# A nanobody interface with a Leptospira nucleotidyltransferase domain protein

The site on this target, a nucleotidyltransferase domain protein from Leptospira wolbachii, set aromatic helical side chains beside strands and loops rich in aspartate. A binder therefore had to cover a hydrophobic surface while accommodating negative charge and backbone hydrogen-bonding groups next to it. All structures and binding effects described here were inferred by computation, not observed in experiments.

Target sequence: MAGLFFFQNRDVLKMIQNEIKEKLRQIAKSHEKDGLEIIGYFGSFATNSENNKSDLDVLFRTTKIAADKYPGWKIFNLYEEVRKELEEEFKLKVDLADIDALTEIGKKYIIPSVVYV

Starting nanobody (VHH) sequence: QVQLQESGGGLVQAGGSLRLSCAASGHSIVSFIMGWFRQAPGKEREFVGAIKGNGEILSYADSVKDRFTISRDNAKNTVYLEMNNLKPEDTAVYYCAARDAAVISGSGRFGEEYWGQGTQVTVSS

Predicted starting complex, target first:
Amino acid sequence: MAGLFFFQNRDVLKMIQNEIKEKLRQIAKSHEKDGLEIIGYFGSFATNSENNKSDLDVLFRTTKIAADKYPGWKIFNLYEEVRKELEEEFKLKVDLADIDALTEIGKKYIIPSVVYV
Amino acid sequence: QVQLQESGGGLVQAGGSLRLSCAASGHSIVSFIMGWFRQAPGKEREFVGAIKGNGEILSYADSVKDRFTISRDNAKNTVYLEMNNLKPEDTAVYYCAARDAAVISGSGRFGEEYWGQGTQVTVSS
Repeated sequence: MAGLFFFQNRDVLKMIQNEIKEKLRQIAKSHEKDGLEIIGYFGSFATNSENNKSDLDVLFRTTKIAADKYPGWKIFNLYEEVRKELEEEFKLKVDLADIDALTEIGKKYIIPSVVYV
Repeated sequence: QVQLQESGGGLVQAGGSLRLSCAASGHSIVSFIMGWFRQAPGKEREFVGAIKGNGEILSYADSVKDRFTISRDNAKNTVYLEMNNLKPEDTAVYYCAARDAAVISGSGRFGEEYWGQGTQVTVSS
């Protein structure tokens, strides 16, 4: 795995954050045709509190394109494909969160911390 | 762990209506996309419809669109399938399913799937 190293140096942290954004944008662009949009990331990576055990938490949504292209339960095949693609890119465990499935409590804690892409 | 139990099935005349319930226990279903599926004898299980945690419909199968309505009551941890203008072709075992679509399992359990045991719906002509 190409290491995603997290240092306490502020300039190095900015480079890591830019790398996360760029990788997310590349994957988001490749899935525009599938109707899956990556909104950003949140959690420990977004608040610079990550450690070597942290998962990358990615916020997404789907559009009508996704619903039409992946009817029924097939939509979850798209989610898993994207999650695995992100894990391979970042060499980290990745959790996906559907903004439309968040609880009111989840929205209150997640939305303010999102780093948008 | 989520346990799902369907109820409300039975025998109904063509053109009639029936309301199925899916009671969830063990965990709140607020973060889950909830779905209804059905399986007629000798056929593969087919999708009926799904509803997001926020109450928005994800989709309905074309064969039931405008006749079936999915709703949820998160306070009761229950999902409903309201079936109207029933046809003999709707005869099947109806299953409730749940897939976690929300945030944050450090375990990587996104999309974990749970199924009920099913309830029989029989539509006589």

Residues are numbered sequentially along each chain, without an antibody numbering scheme. Each variant was built on the current lead, initially the starting nanobody, and compared with it.

## The target's Asp100 loop and Trp73 helix

The first variant had arginine in place of binder Asn54, a CDR2 residue that lay against target Asp100 and hydrogen-bonded to its backbone. Recognition of the target was predicted to deteriorate. No reliable binding geometry emerged. Although arginine complements aspartate in charge, it may have been too long for this close backbone contact.

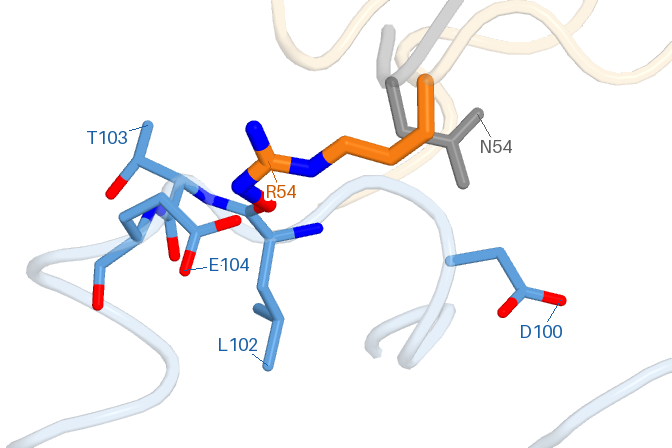
Arginine in place of Asn54, with the old side chain in gray, the new one in orange and target Asp100, Leu102, Thr103 and Glu104 in blue. Each close-up shows one of several predicted models, with close polar atoms joined by dashes; the text goes by what most predictions agree on, which may be fewer bonds.

Leucine in place of Ala97 was paired with alanine in place of Arg99, both in the binder's CDR3. Both original residues touched target Trp73, and Arg99 also reached Phe76. The variant appeared in the models to bind far less strongly than the current lead, and it could not be placed with confidence. Leucine may have crowded the tryptophan, but the two effects were not separated.

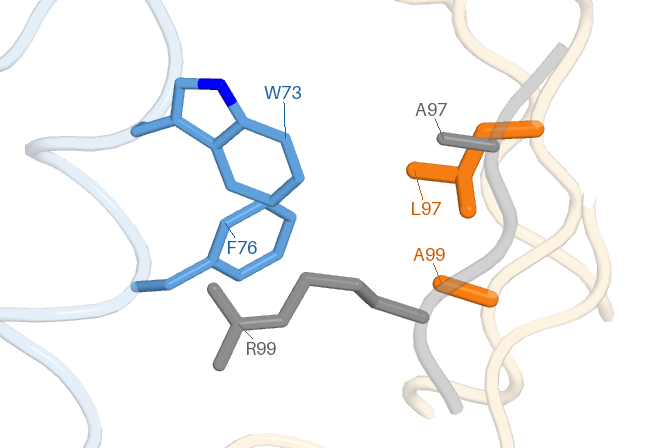
Leucine in place of Ala97 and alanine in place of Arg99, with target Trp73 and Phe76.

Another variant combined asparagine in place of binder Lys52 with tryptophan in place of binder Val103. Lys52, in CDR2, formed a salt bridge with target Asp100, while Val103, in CDR3, grazed target Phe42, Ala97 and Ile110. Together they were computed to reduce affinity greatly, leaving the complex poorly defined. Either the lost charge pair or the bulky indole could have been responsible.

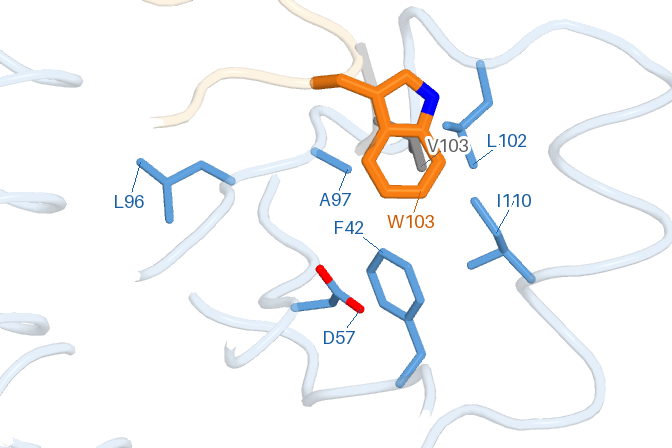
Tryptophan in place of Val103, with target Phe42, Asp57, Leu96, Ala97, Leu102 and Ile110.

## The base of CDR3

Glycine in place of binder Arg99 was tested with arginine in place of binder Asp100. Arg99 rested on target Trp73 and Phe76, whereas the aspartate only brushed Phe76. The pair was predicted to help binding greatly, and this variant became the current lead.

Gly99 and Arg100 made only slight contact with the target, but the interface grew elsewhere. Binder Val30 reached target Ala101, binder Asn54 gained a hydrogen bond to target Asp100, and binder Glu113 gained one to Trp73. Glycine may have let the loop settle over the aromatic rings, and replacing an acid with a base may have suited the acidic site. Neither substitution was tested alone.

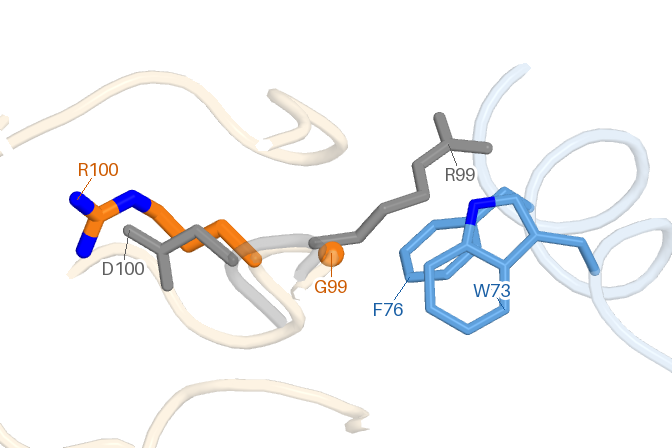
Glycine in place of Arg99 and arginine in place of binder Asp100, with target Trp73 and Phe76.

The next variant had alanine in place of binder Gly99, which lightly touched target Trp73 and Phe76. Recognition was expected to weaken. Alanine packed against both rings, and binder Phe110 gained contact with Phe76, so lost packing was not the explanation. The loop may have needed glycine's small size or backbone freedom.

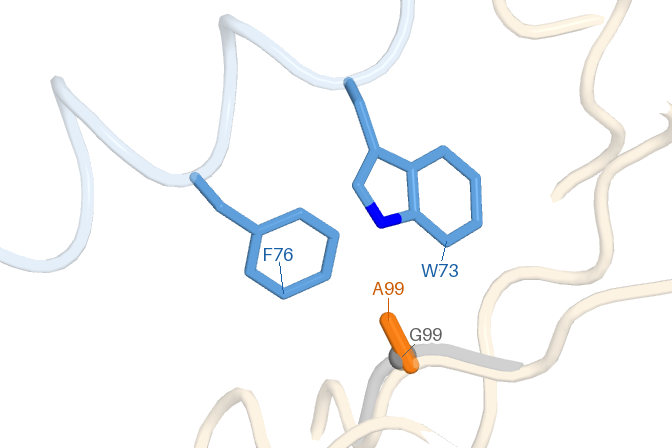
Alanine in place of Gly99, with target Trp73 and Phe76.

## CDR2 and the target's acidic edge

Histidine in place of binder Asn54 was combined with methionine in place of Glu113 in CDR3. Asn54 was hydrogen-bonded to target Asp100, including backbone to backbone, and Glu113 to target Trp73. Modelled binding was weaker than that of the current lead. His54 still touched Asp100 but bonded to the backbone of target Leu102, Met113 simply rested on Trp73, and binder Lys52 gained a salt bridge with target Asp98. These contacts apparently did not repay the lost hydrogen bonds.

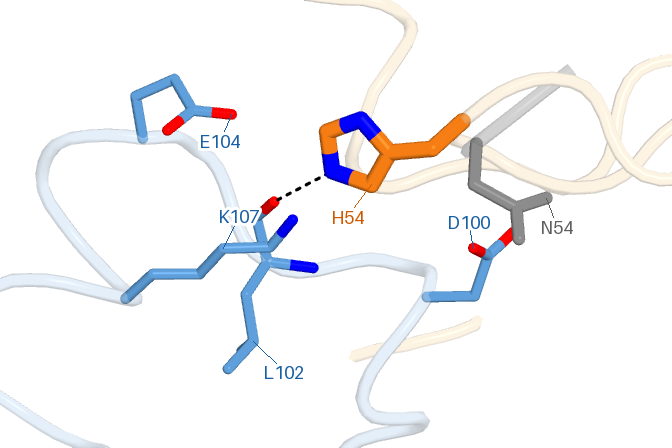
Histidine in place of Asn54, with target Asp100, Leu102, Glu104 and Lys107.

Aspartate in place of binder Asn54, the partner of target Asp100, came with valine in place of binder Ala101, whose CDR3 backbone paired with that of target Asp98. This was predicted to be a strongly affinity-reducing change, and no dependable arrangement was found. Aspartate would have faced a like charge, and branched valine might have disturbed the backbone pairing, though their shares were unknown.

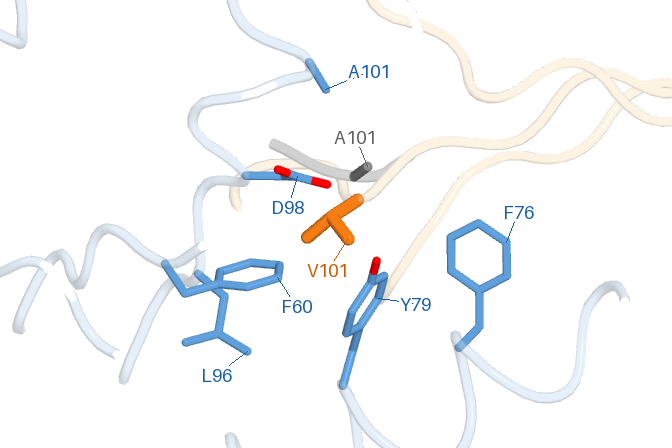
Valine in place of binder Ala101, with target Phe60, Phe76, Tyr79, Leu96, Asp98 and Ala101.

## Binder position 100 and CDR1

One variant carried only phenylalanine in place of binder Arg100, which made marginal contact with target Phe76. The substitution was computed to hinder binding severely. The new ring was equally peripheral, binder Glu113 gained packing against Trp73, and binder Ala102 lost its contact with target Ala101. These changes hardly explained so large an effect, which may have reflected the loss of positive charge near an acidic surface.

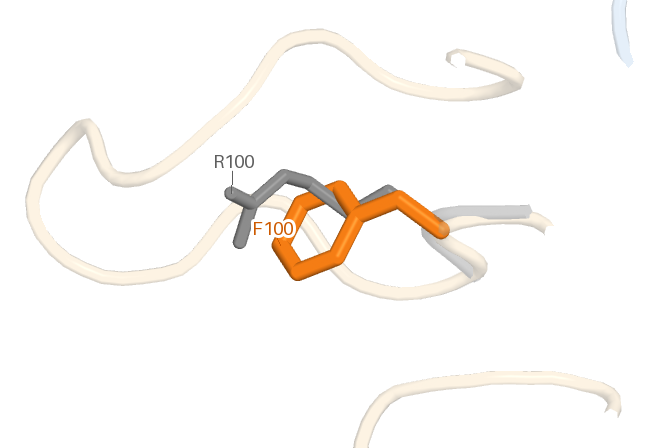
Phenylalanine in place of Arg100, with no target residue close enough to be drawn.

Leucine in place of the same peripheral Arg100 was tested next. Predicted recognition deteriorated sharply. The nanobody shifted on the target, Leu100 met target Ile105, and binder Val30 parted from target Ala101. Arginine may thus have helped to hold the loop's shape or the binder's orientation despite its little direct contact.

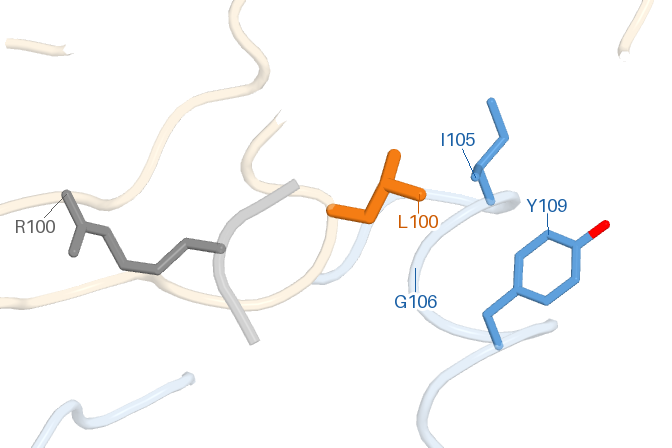
Leucine in place of Arg100, with the earlier binder laid onto the new pose, and target Ile105, Gly106 and Tyr109.

Isoleucine in place of binder Arg100 was then joined by glutamate in place of Gly35 in CDR1. The original residues skimmed target Phe76 and Trp73, respectively. The variant seemed, by computation, to bind much less strongly than the current lead, and its position was uncertain. This agreed with the other hydrophobic replacements of Arg100, although a charge beside Trp73 could have added a penalty.

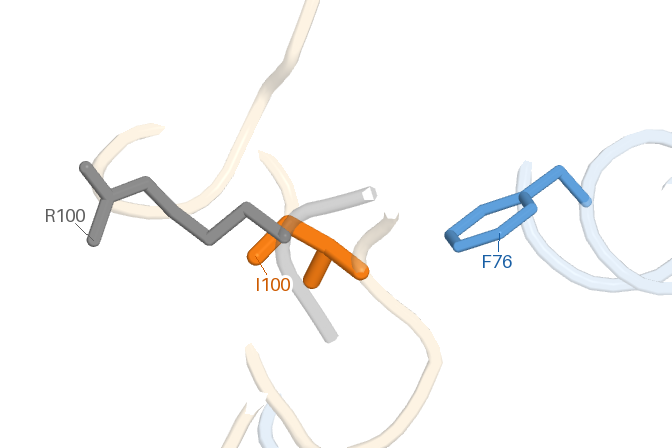
Isoleucine in place of Arg100, with the variant laid onto the earlier design's pose, and target Phe76.

Glycine in place of binder Val30 was combined with leucine in place of Arg100. Val30, in CDR1, lay against target Ala101 and Thr103, and Arg100 sat at the edge of Phe76. The predicted result was a large loss of affinity, without a trustworthy model of the complex. Because Leu100 had been very costly alone, the value of Val30 could not be judged.

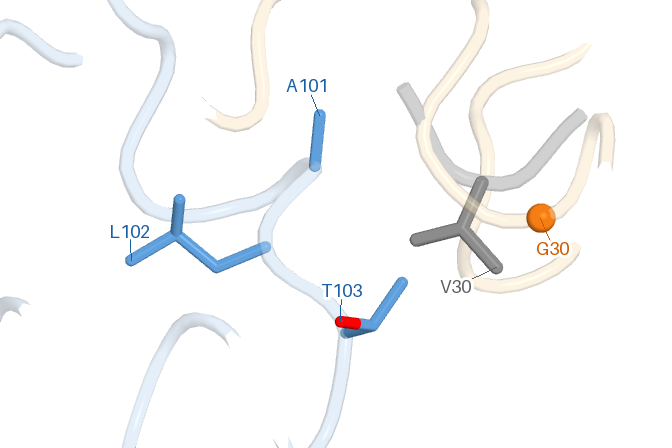
Glycine in place of Val30, with target Ala101, Leu102 and Thr103.

## The CDR2 turn and the target's Tyr79 patch

A further variant had phenylalanine in place of binder Asn54, which both packed against and hydrogen-bonded to target Asp100. The substitution was expected to hinder binding greatly, and no well-defined complex resulted. A large ring unable to form hydrogen bonds probably suited this polar contact poorly.

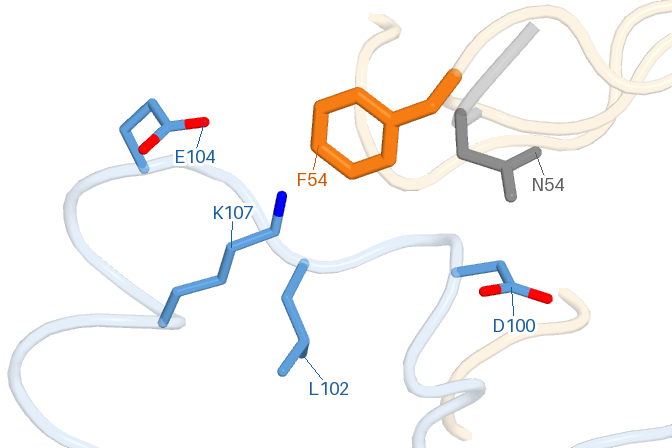
Phenylalanine in place of Asn54, with the variant laid onto the earlier design's pose, and target Asp100, Leu102, Glu104 and Lys107.

Glycine in place of binder Phe110 altered a CDR3 residue that covered target Phe60, Tyr79 and Leu96. Recognition was predicted to fall steeply. The binder had no convincing placement, plausibly because the hydrophobic patch was left uncovered and the loop became more flexible.

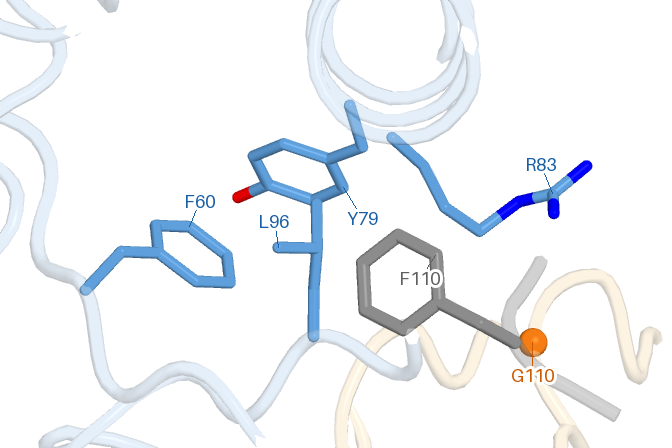
Glycine in place of Phe110, with target Phe60, Tyr79, Arg83 and Leu96.

Leucine in place of binder Phe110 addressed the same patch. This variant appeared in the models to bind more strongly than the current lead and replaced it. Leu110 kept the contacts with target Tyr79 and Leu96 but not Phe60. The backbone of binder Gly106 gained a hydrogen bond to target Asp95, while binder Ser59 lost one to the backbone of target Gly72. A smaller hydrophobic side chain may have covered enough of the patch while letting CDR3 lie closer to the target's strand.

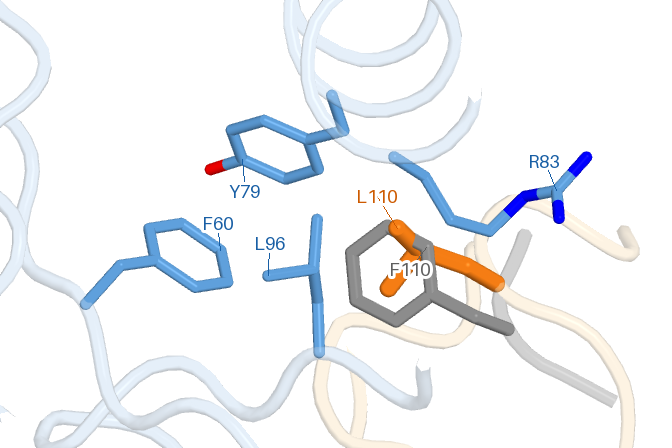
Leucine in place of Phe110, with target Phe60, Tyr79, Arg83 and Leu96.

## Around the target's Trp73 and Thr103

Phenylalanine in place of binder Gly35 was tested with asparagine in place of Ser59 in CDR2. The original residues had only glancing contact with target Trp73 and Gly72, respectively. The combination was computed to be about affinity-neutral and was not carried forward. Phe35 lay against target Gly72, Trp73 and Phe76, and Asn59 hydrogen-bonded to the backbone of target Ala67. Binder Glu113 gained packing against Trp73 while binder Ile33 lost it, so gains and losses may have cancelled.

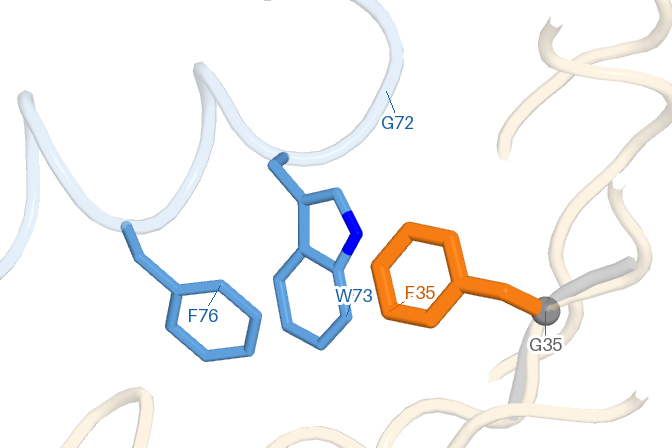
Phenylalanine in place of Gly35, with target Gly72, Trp73 and Phe76.

Asparagine in place of binder Gly99 returned to the light contact with target Trp73 and Phe76. It was predicted to hinder binding markedly. Asn99 pressed against both rings, but binder Ile33 lost contact with target Tyr79, and binder Ala97 with Trp73. The side chain probably displaced its neighbours while setting a polar amide on an aromatic surface.

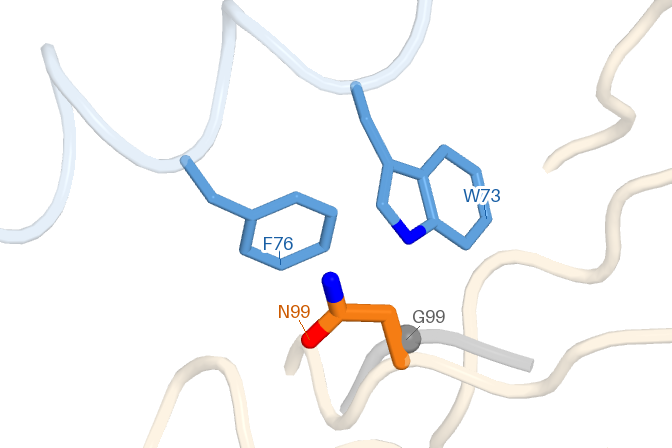
Asparagine in place of Gly99, with target Trp73 and Phe76.

Tyrosine in place of binder Ser28 accompanied threonine in place of binder Asn54. Ser28, in CDR1, just reached target Thr103, and Asn54 was hydrogen-bonded to target Asp100. Recognition was expected to deteriorate greatly. Tyr28 found no stable partner, and Thr54 touched Asp100 without the hydrogen bonds. Their loss was a plausible cause, although a cost from tyrosine could not be excluded.

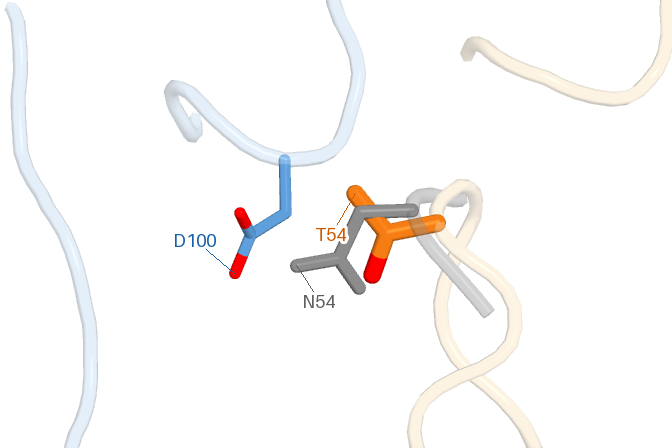
Threonine in place of Asn54, with target Asp100.

## What the target favored

The best design carried glycine in place of Arg99, arginine in place of Asp100 and leucine in place of Phe110. Its interface was modelled with confidence, and it was predicted to bind far better than the starting nanobody.

Final sequence: QVQLQESGGGLVQAGGSLRLSCAASGHSIVSFIMGWFRQAPGKEREFVGAIKGNGEILSYADSVKDRFTISRDNAKNTVYLEMNNLKPEDTAVYYCAAGRAAVISGSGRLGEEYWGQGTQVTVSS

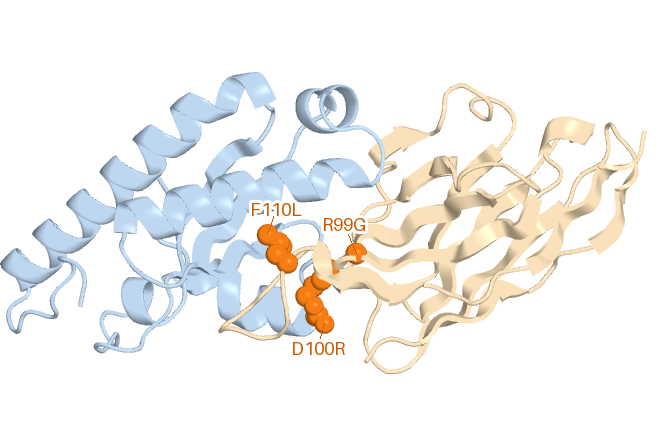
The final complex, with the target in pale blue, the binder in pale orange and the side chains that differ from the start as orange spheres.

The predictions favored hydrophobic cover for the target's aromatic helix. Binder Ile33, Phe37 and Ala97 met Trp73, and a medium-sized aliphatic residue at binder position 110 suited target Tyr79 and Leu96. Glycine was preferred at binder position 99, where alanine and asparagine added contact but lowered predicted affinity. Arginine was preferred at binder position 100, despite touching little.

At the acidic edge, the models favored the compact amide of binder Asn54 against target Asp100, with binder Lys52 supplying a salt bridge. The CDR3 backbone completed the interface, with binder Ala101, Val103, Ser105 and Gly106 hydrogen-bonding to target Asp98, Leu96, Asp57 and Asp95, respectively. The predictions argued against replacing binder Asn54, adding a side chain at binder position 99, making position 100 hydrophobic or stripping the side chain from position 110.